A binder for this site on the DUF4352 domain-containing protein from Clostridium must cover exposed aromatic side chains, largely in loops, without stranding the charged and polar groups among them. All structures and outcomes described here come from computation, not experiment.

Target sequence: MDNKINEKTEEDKGPLSIGETAYINDENGVKSMAITIDNVKLTDERNQFSEKEAEKVVVIEYTYENIADEENLYVFDSNFKVYDASGNVLETYPAGAEKYPQAISKGKKCTANMSFALNNESNNLELEFYDNMFNGKASEVFNISAE

Starting binder: QYDFWYYIEILKELMEMNLSKEEKKELLDIILKEMEEDFVEYYGGGNPSIIEIFDAFKKKVYKRILK

Predicted structure:
């Protein structure tokens, strides 16, 4: 199994898997941050105070690192667009995250949870990461599956 | 009906408008205020890490649109 750290930054390199790290360069070609999807799991836990209903709830754990950004780095659920196997975008679900994202200074890492409502029989997901939400293209794409 | 990306599309439209910096700043102030209110309501206002994230986002948006 090829578990090398994936340095793909172009749309034609193919998507990353769970455990593979995306490195994002700044406009000068210097690695400025990294992000890894650590695990993806279904949960039976539901938020009794939420009006959202979900057939399934997916909890995604991710780790990001500020390698060279002099401004504090943050990554939260809106930095992602998550699609089910049919290409439908998932809505976030307030599942009581145990690990909240934080803005972090250079040289630091943060691990956080985010949760989504999944209304598809398939557990296969496509996750697009946007380090710059004003871009028309995802910075990295992950193909992942909830367990 | 919280949709952060809907606000991103509004901000992208503002960037492309043929307006002065002053006019863009006035609209940006309004849009970001409304966006912040929805953001805080969705994530439960008073969480310092989440508020810091939105503050960092605002700074990037002002820089991008105004300089």
């Amino acid at each position: 199994m090829d578990n090398k750290i994936n340095e793909k930054t172009e749309e034609d390199k193919g998507p990353l898997s769970i455990g593979e790290t995306a490195y994002i360069n700044d406009e000068n070609g210097v690695k400025s941050m990294a992000i890894t999807i650590d695990n993806v799991k279904l949960t039976d836990e539901r938020n009794q105070f939420s009006e959202k209903e979900a057939e399934k709830v997916v909890v995604i754990e991710y780790t990001y690192e500020n390698i060279a950004d002099e401004e504090n780095l943050y990554v939260f659920d809106s930095n992602f667009k998550v699609y089910d196997a049919s290409g439908n975008v998932l809505e976030t679900y307030p599942a009581g995250a145990e690990k909240y994202p934080q803005a972090i200074s250079k040289g630091k890492k943060c691990t956080a949870n985010m949760s989504f409502a999944l209304n598809n029989e398939s557990n296969n997901l496509e996750l697009e990461f946007y380090d710059n939400m004003f871009n028309g293209k995802a910075s990295e794409v992950f193909n992942i599956s909830a367990e | 009906q919280y949709d952060f990306w809907y606000y991103i599309e509004i901000l992208k439209e503002l960037m492309e408008m043929n307006l002065s910096k002053e006019e863009k700043k006035e609209l940006l102030d309004i849009i970001l205020k409304e966006m912040e209110e929805d953001f805080v309501e969705y994530y439960g206002g008073g969480n310092p890490s989440i508020i810091e994230i939105f503050d960092a986002f605002k700074k990037k948006v002002y820089k991008r649109i105004l300089k």

The binder has three helices. Helix 1 lies against target M133 and F134, helix 2 meets target F76, D77 and T92, and helix 3 runs from target P101 past Y74 to F134. Each design modifies the parent sequence, meaning the best one so far.

## Design 1: position 60

Should K to Y at position 60 be adopted, the target is predicted to be held more weakly. The lysine only grazes target E71 and Y74, whereas the tyrosine hydrogen-bonds to target N132 and rests on F134. These added contacts do not explain the loss. The lysine stays.

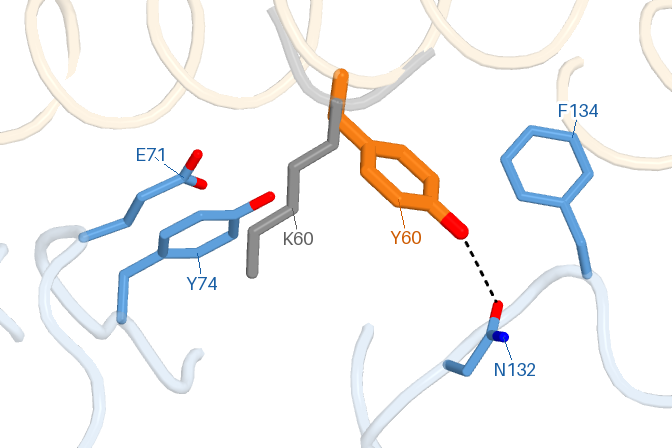
K to Y at position 60 near target E71, Y74, N132 and F134, with the old side chain gray, the new one orange and target residues blue. Each close-up shows one of several predicted models, with close polar atoms joined by dashes; the text counts only contacts that most of the models share.

## Design 2: positions 63 and 64

With K to M at position 63 and R to Q at position 64, predicted engagement of the target is essentially unchanged. Methionine gives up the salt bridge to target E71, while glutamine still touches F134. The pose shifts, moving binder F4 from target F76, S78 and M133 to D77, and new contacts may offset the losses. Neither substitution is kept.

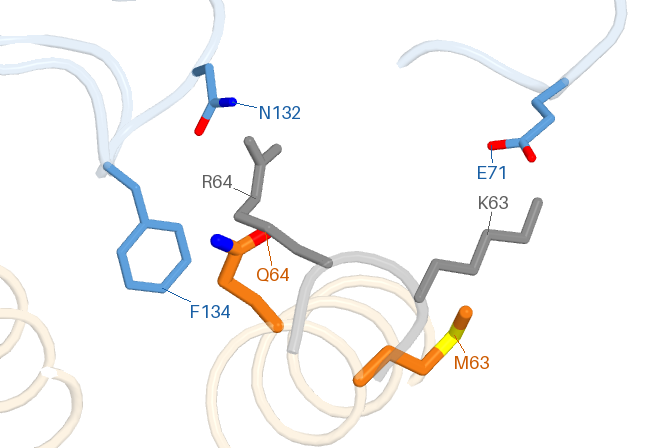
K to M at position 63 and R to Q at position 64, with target E71, N132 and F134.

## Design 3: positions 12 and 53

With K to R at position 12 and I to Y at position 53, the modelled complex seems more loosely bound. Arginine adds hydrogen bonds to the backbone of target M133 and N135. Tyrosine hydrogen-bonds to target Y74 and S78 but loses the isoleucine's contact with P101, and binder F4 and I8 leave target F76 and F134, respectively. Lost packing may outweigh the polar gains, and the pair is dropped.

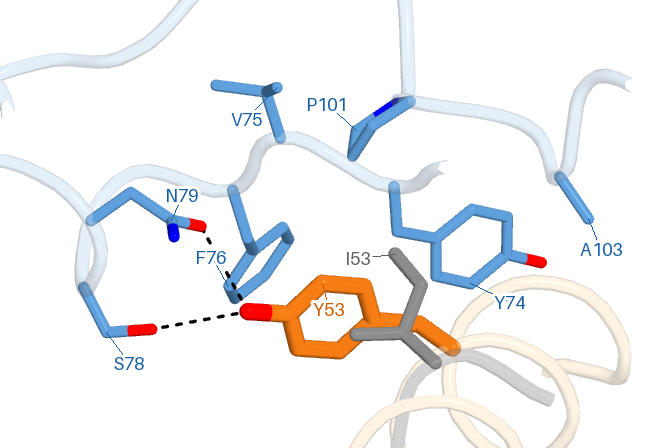
I to Y at position 53, with target Y74, F76, S78 and P101.

## Design 4: position 60

Should K to I at position 60 be adopted, a weaker hold on the target is expected. The model cannot place this binder reliably, so there are no new contacts to interpret. Lysine is retained and, despite its marginal contacts, outperforms both bulky, uncharged replacements.

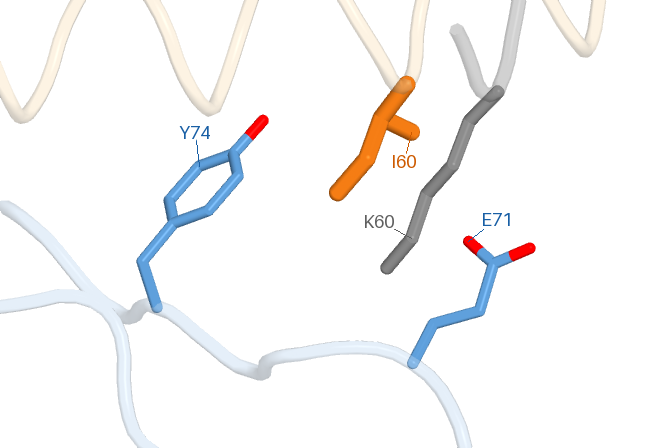
K to I at position 60, with target E71 and Y74.

## Design 5: position 57

For F to M at position 57, computed engagement stays about level. Methionine keeps target M133 and trades F134 for Y74, while binder I8 also loses F134. A flexible nonpolar chain apparently can stand in for the ring, but the parent sequence stands.

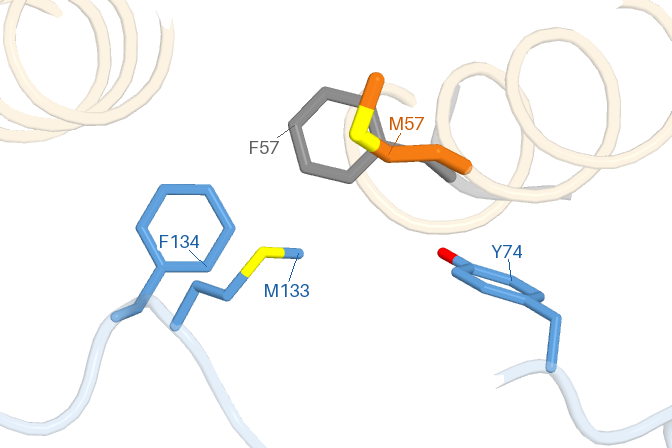
F to M at position 57, with target Y74, M133 and F134.

## Design 6: position 50

With I to M at position 50, the modelled complex seems far more tightly bound. Isoleucine, near the start of helix 3, only brushes target P101, whereas methionine lies against both P101 and F76. Its longer, unbranched chain probably reaches nonpolar surface that isoleucine leaves uncovered. This design becomes the parent sequence.

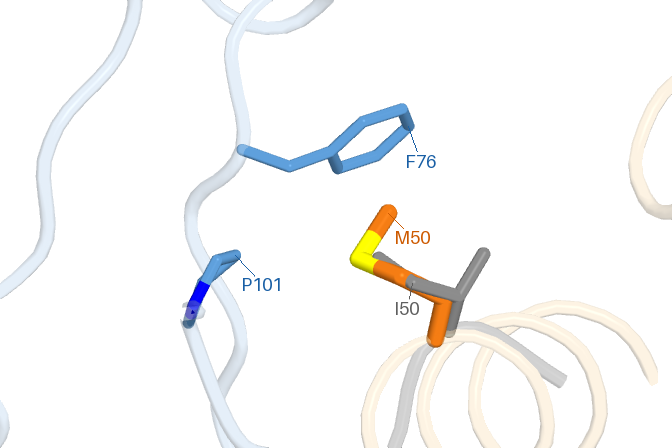
I to M at position 50, with target F76 and P101.

## Design 7: positions 43 and 57

Should Y to R at position 43 and F to Y at position 57 be adopted, the target is predicted to be held far more weakly. In the parent sequence, Y43 covers target F76 and hydrogen-bonds to D77, and F57 touches target Y74 and F134. No dependable pose emerges, and the loss cannot be assigned to either substitution. Both are discarded.

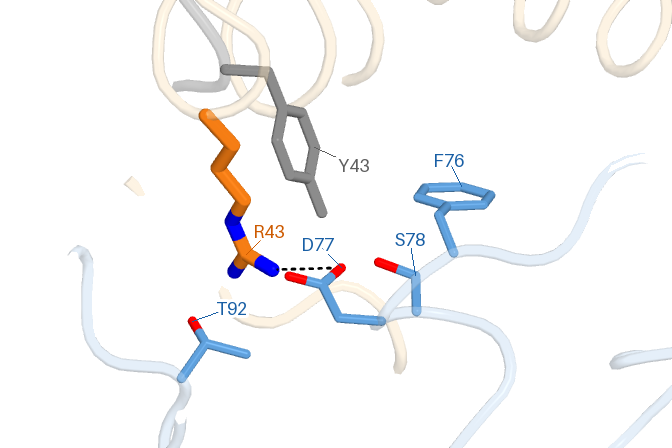
Y to R at position 43, with target F76, D77, S78 and T92.

## Design 8: positions 11 and 12

With L to F at position 11 and K to R at position 12, predicted engagement wanes. Both positions still contact target F134, and arginine extends the lysine's hydrogen bonding from the F134 backbone to that of M133 and N135. The contacts offer no explanation for the decline, and the pair is not kept.

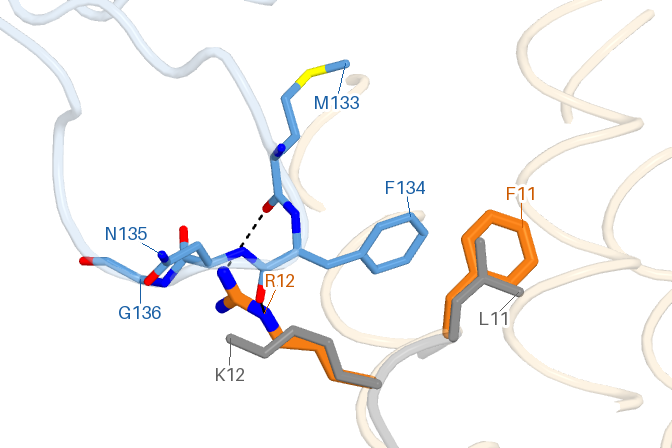
L to F at position 11 and K to R at position 12, with target M133, F134 and N135.

## Design 9: positions 12 and 43

With K to M at position 12 and Y to E at position 43, the modelled complex seems far looser. Methionine stays against target F134 but loses the backbone hydrogen bond. Glutamate keeps none of the tyrosine's contacts, and binder F39 and Y42 also release target F76 and T92. An acid near target D77 may dislodge helix 2, although its effect is not isolated. The parent sequence stands.

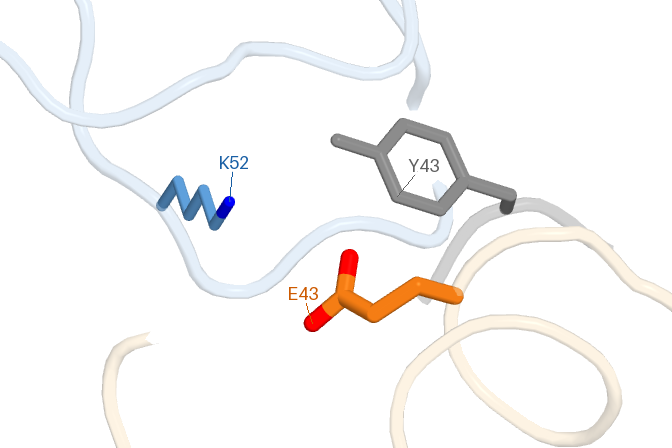
Y to E at position 43 and target K52, with the old binder laid onto the new pose.

## Design 10: positions 12 and 42

Should K to L at position 12 and Y to T at position 42 be adopted, the target is expected to be held about as tightly. Leucine preserves packing with target F134 without the backbone hydrogen bond, and the short threonine no longer reaches target T92. Neither hydrogen bond appears essential, but the pair is not carried forward.

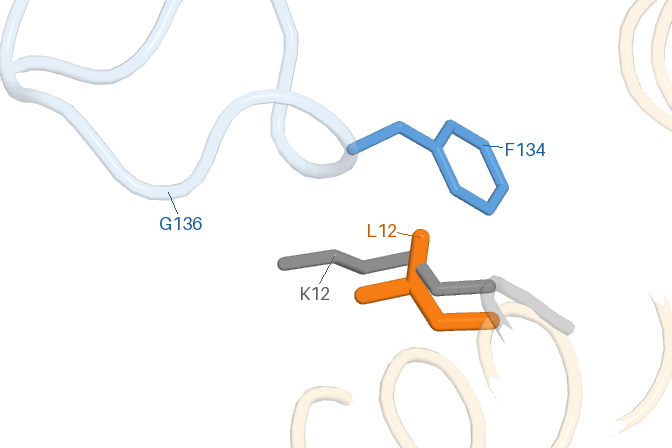
K to L at position 12, with target F134 and G136.

## Design 11: positions 5 and 42

With W to R at position 5 and Y to K at position 42, predicted engagement intensifies. Arginine keeps the hydrogen bond to the backbone of target S78, but gives up the tryptophan's packing with Y130 and M133 and sits near the like-charged K81. Lysine preserves the hydrogen bond to target T92. The contacts do not account for the gain, and both substitutions enter the parent sequence.

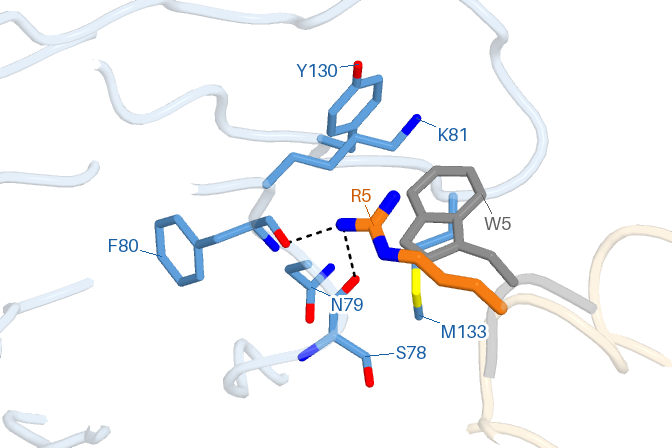
W to R at position 5, with target S78, K81, Y130 and M133.

## Design 12: positions 56 and 63

With A to L at position 56 and K to R at position 63, the modelled complex seems more tightly bound. Leucine takes over the alanine's contact with target Y74, plausibly covering more of the ring, and arginine maintains the salt bridge to target E71. Binder K42 also gains a salt bridge to target D77. The contributions cannot be separated, and both substitutions are carried forward.

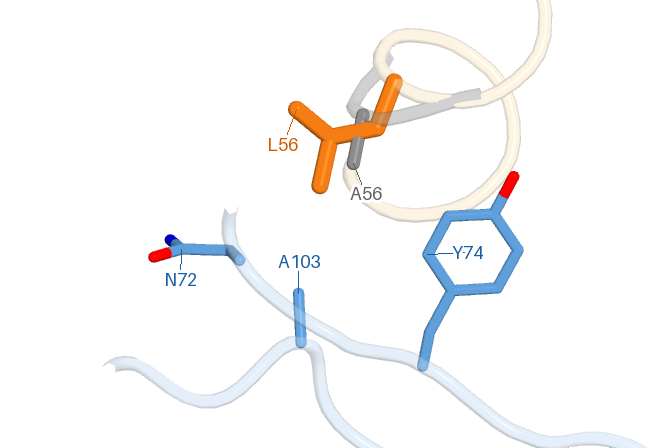
A to L at position 56, with target N72, Y74 and A103.

## Design 13: position 4

Should F to M at position 4 be adopted, the predicted hold on the target weakens. Phenylalanine lies against target F76, S78 and M133, whereas methionine only skims S78. A broad, rigid ring seems better suited to spanning these residues, and it is retained.

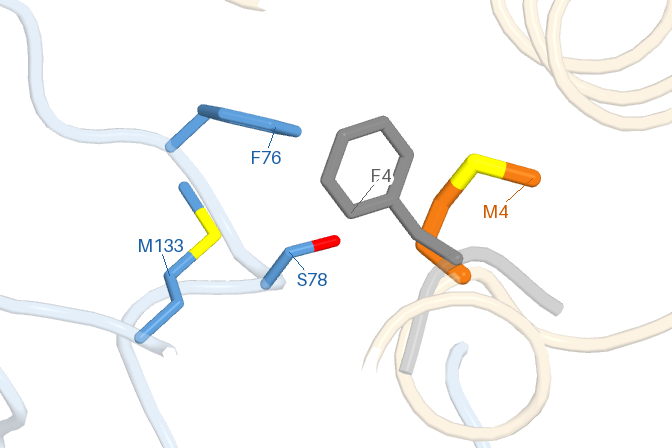
F to M at position 4, with target F76, S78 and M133.

## Design 14: positions 3 and 61

With D to E at position 3 and V to A at position 61, computed engagement persists largely unchanged. Unlike aspartate, glutamate forms a salt bridge with target K52 and hydrogen-bonds to T92, though close to the acidic E91. Alanine scarcely reaches target F134, which loses binder I8 and M15 but gains F57. Gains and losses may cancel, and neither substitution is kept.

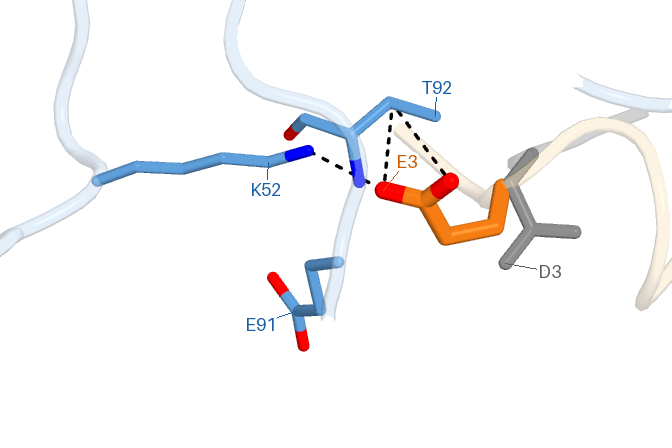
D to E at position 3, with target K52, E91 and T92.

## Design 15: positions 12 and 64

With K to I at position 12 and R to Q at position 64, the modelled complex seems far more loosely bound. Both still touch target F134, but binder F4, I8 and F39 lose target M133, F134 and F76, respectively. The glutamine was tolerated in design 2, which may implicate the β-branched isoleucine, a poorer helix former than lysine or leucine, although the backgrounds differ. The pair is dropped.

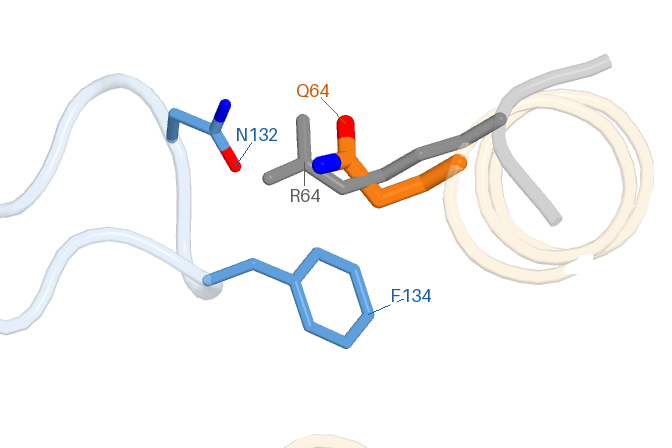
R to Q at position 64, with target N132 and F134.

## Design 16: position 61

Should V to A at position 61 be adopted, the predicted hold is about the same. Position 61 and binder M15 lose target F134, while binder F57 moves onto it, perhaps compensating. This also suggests that the glutamate in design 14 adds little. The parent sequence stands.

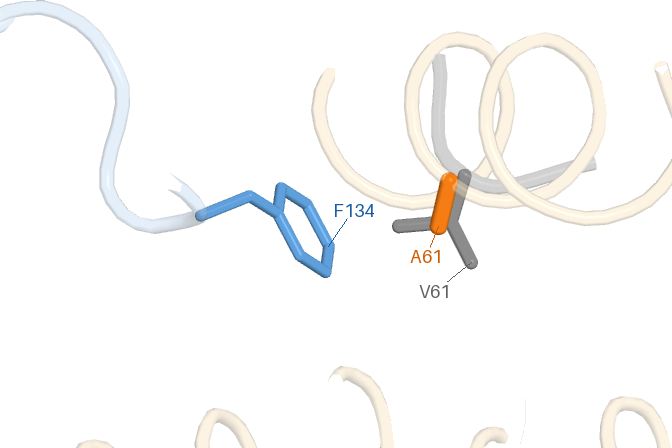
V to A at position 61, with target F134.

## What the predictions favor

Design 12 is the best overall, with a confidently modelled interface and far stronger predicted binding than the starting binder. It carries W to R at position 5, Y to K at position 42, I to M at position 50, A to L at position 56 and K to R at position 63.

Final binder: QYDFRYYIEILKELMEMNLSKEEKKELLDIILKEMEEDFVEKYGGGNPSMIEIFDLFKKKVYRRILK

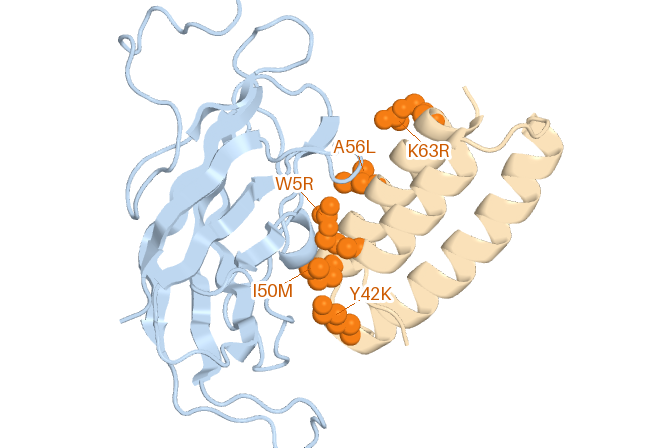
The final complex, with the target pale blue, the binder pale orange and side chains that differ from the start as orange spheres.

The predictions favor nonpolar coverage of target Y74, F76, P101, M133 and F134. The clearest preferences are a long, flexible side chain at binder position 50 and an aromatic ring at position 4. Tyrosine at position 43 appears worth keeping against target F76 and D77, though it was replaced only in paired substitutions. Binder I53 and L56 cover target Y74, while I8, L11, K12 and M15 gather around target F134. Positions 57 and 61 tolerate methionine and alanine, respectively.

Among polar contacts, the favored design places basic residues at binder positions 42 and 63, opposite target D77 and E71, and arginine at position 5 against the target backbone, all introduced in pairs. The predictions disfavor tyrosine or isoleucine at position 60 and, less certainly, charged residues at position 43 and arginine or isoleucine at position 12. Extra hydrogen bonds do not reliably improve predicted binding, and trading nonpolar packing for them is best avoided.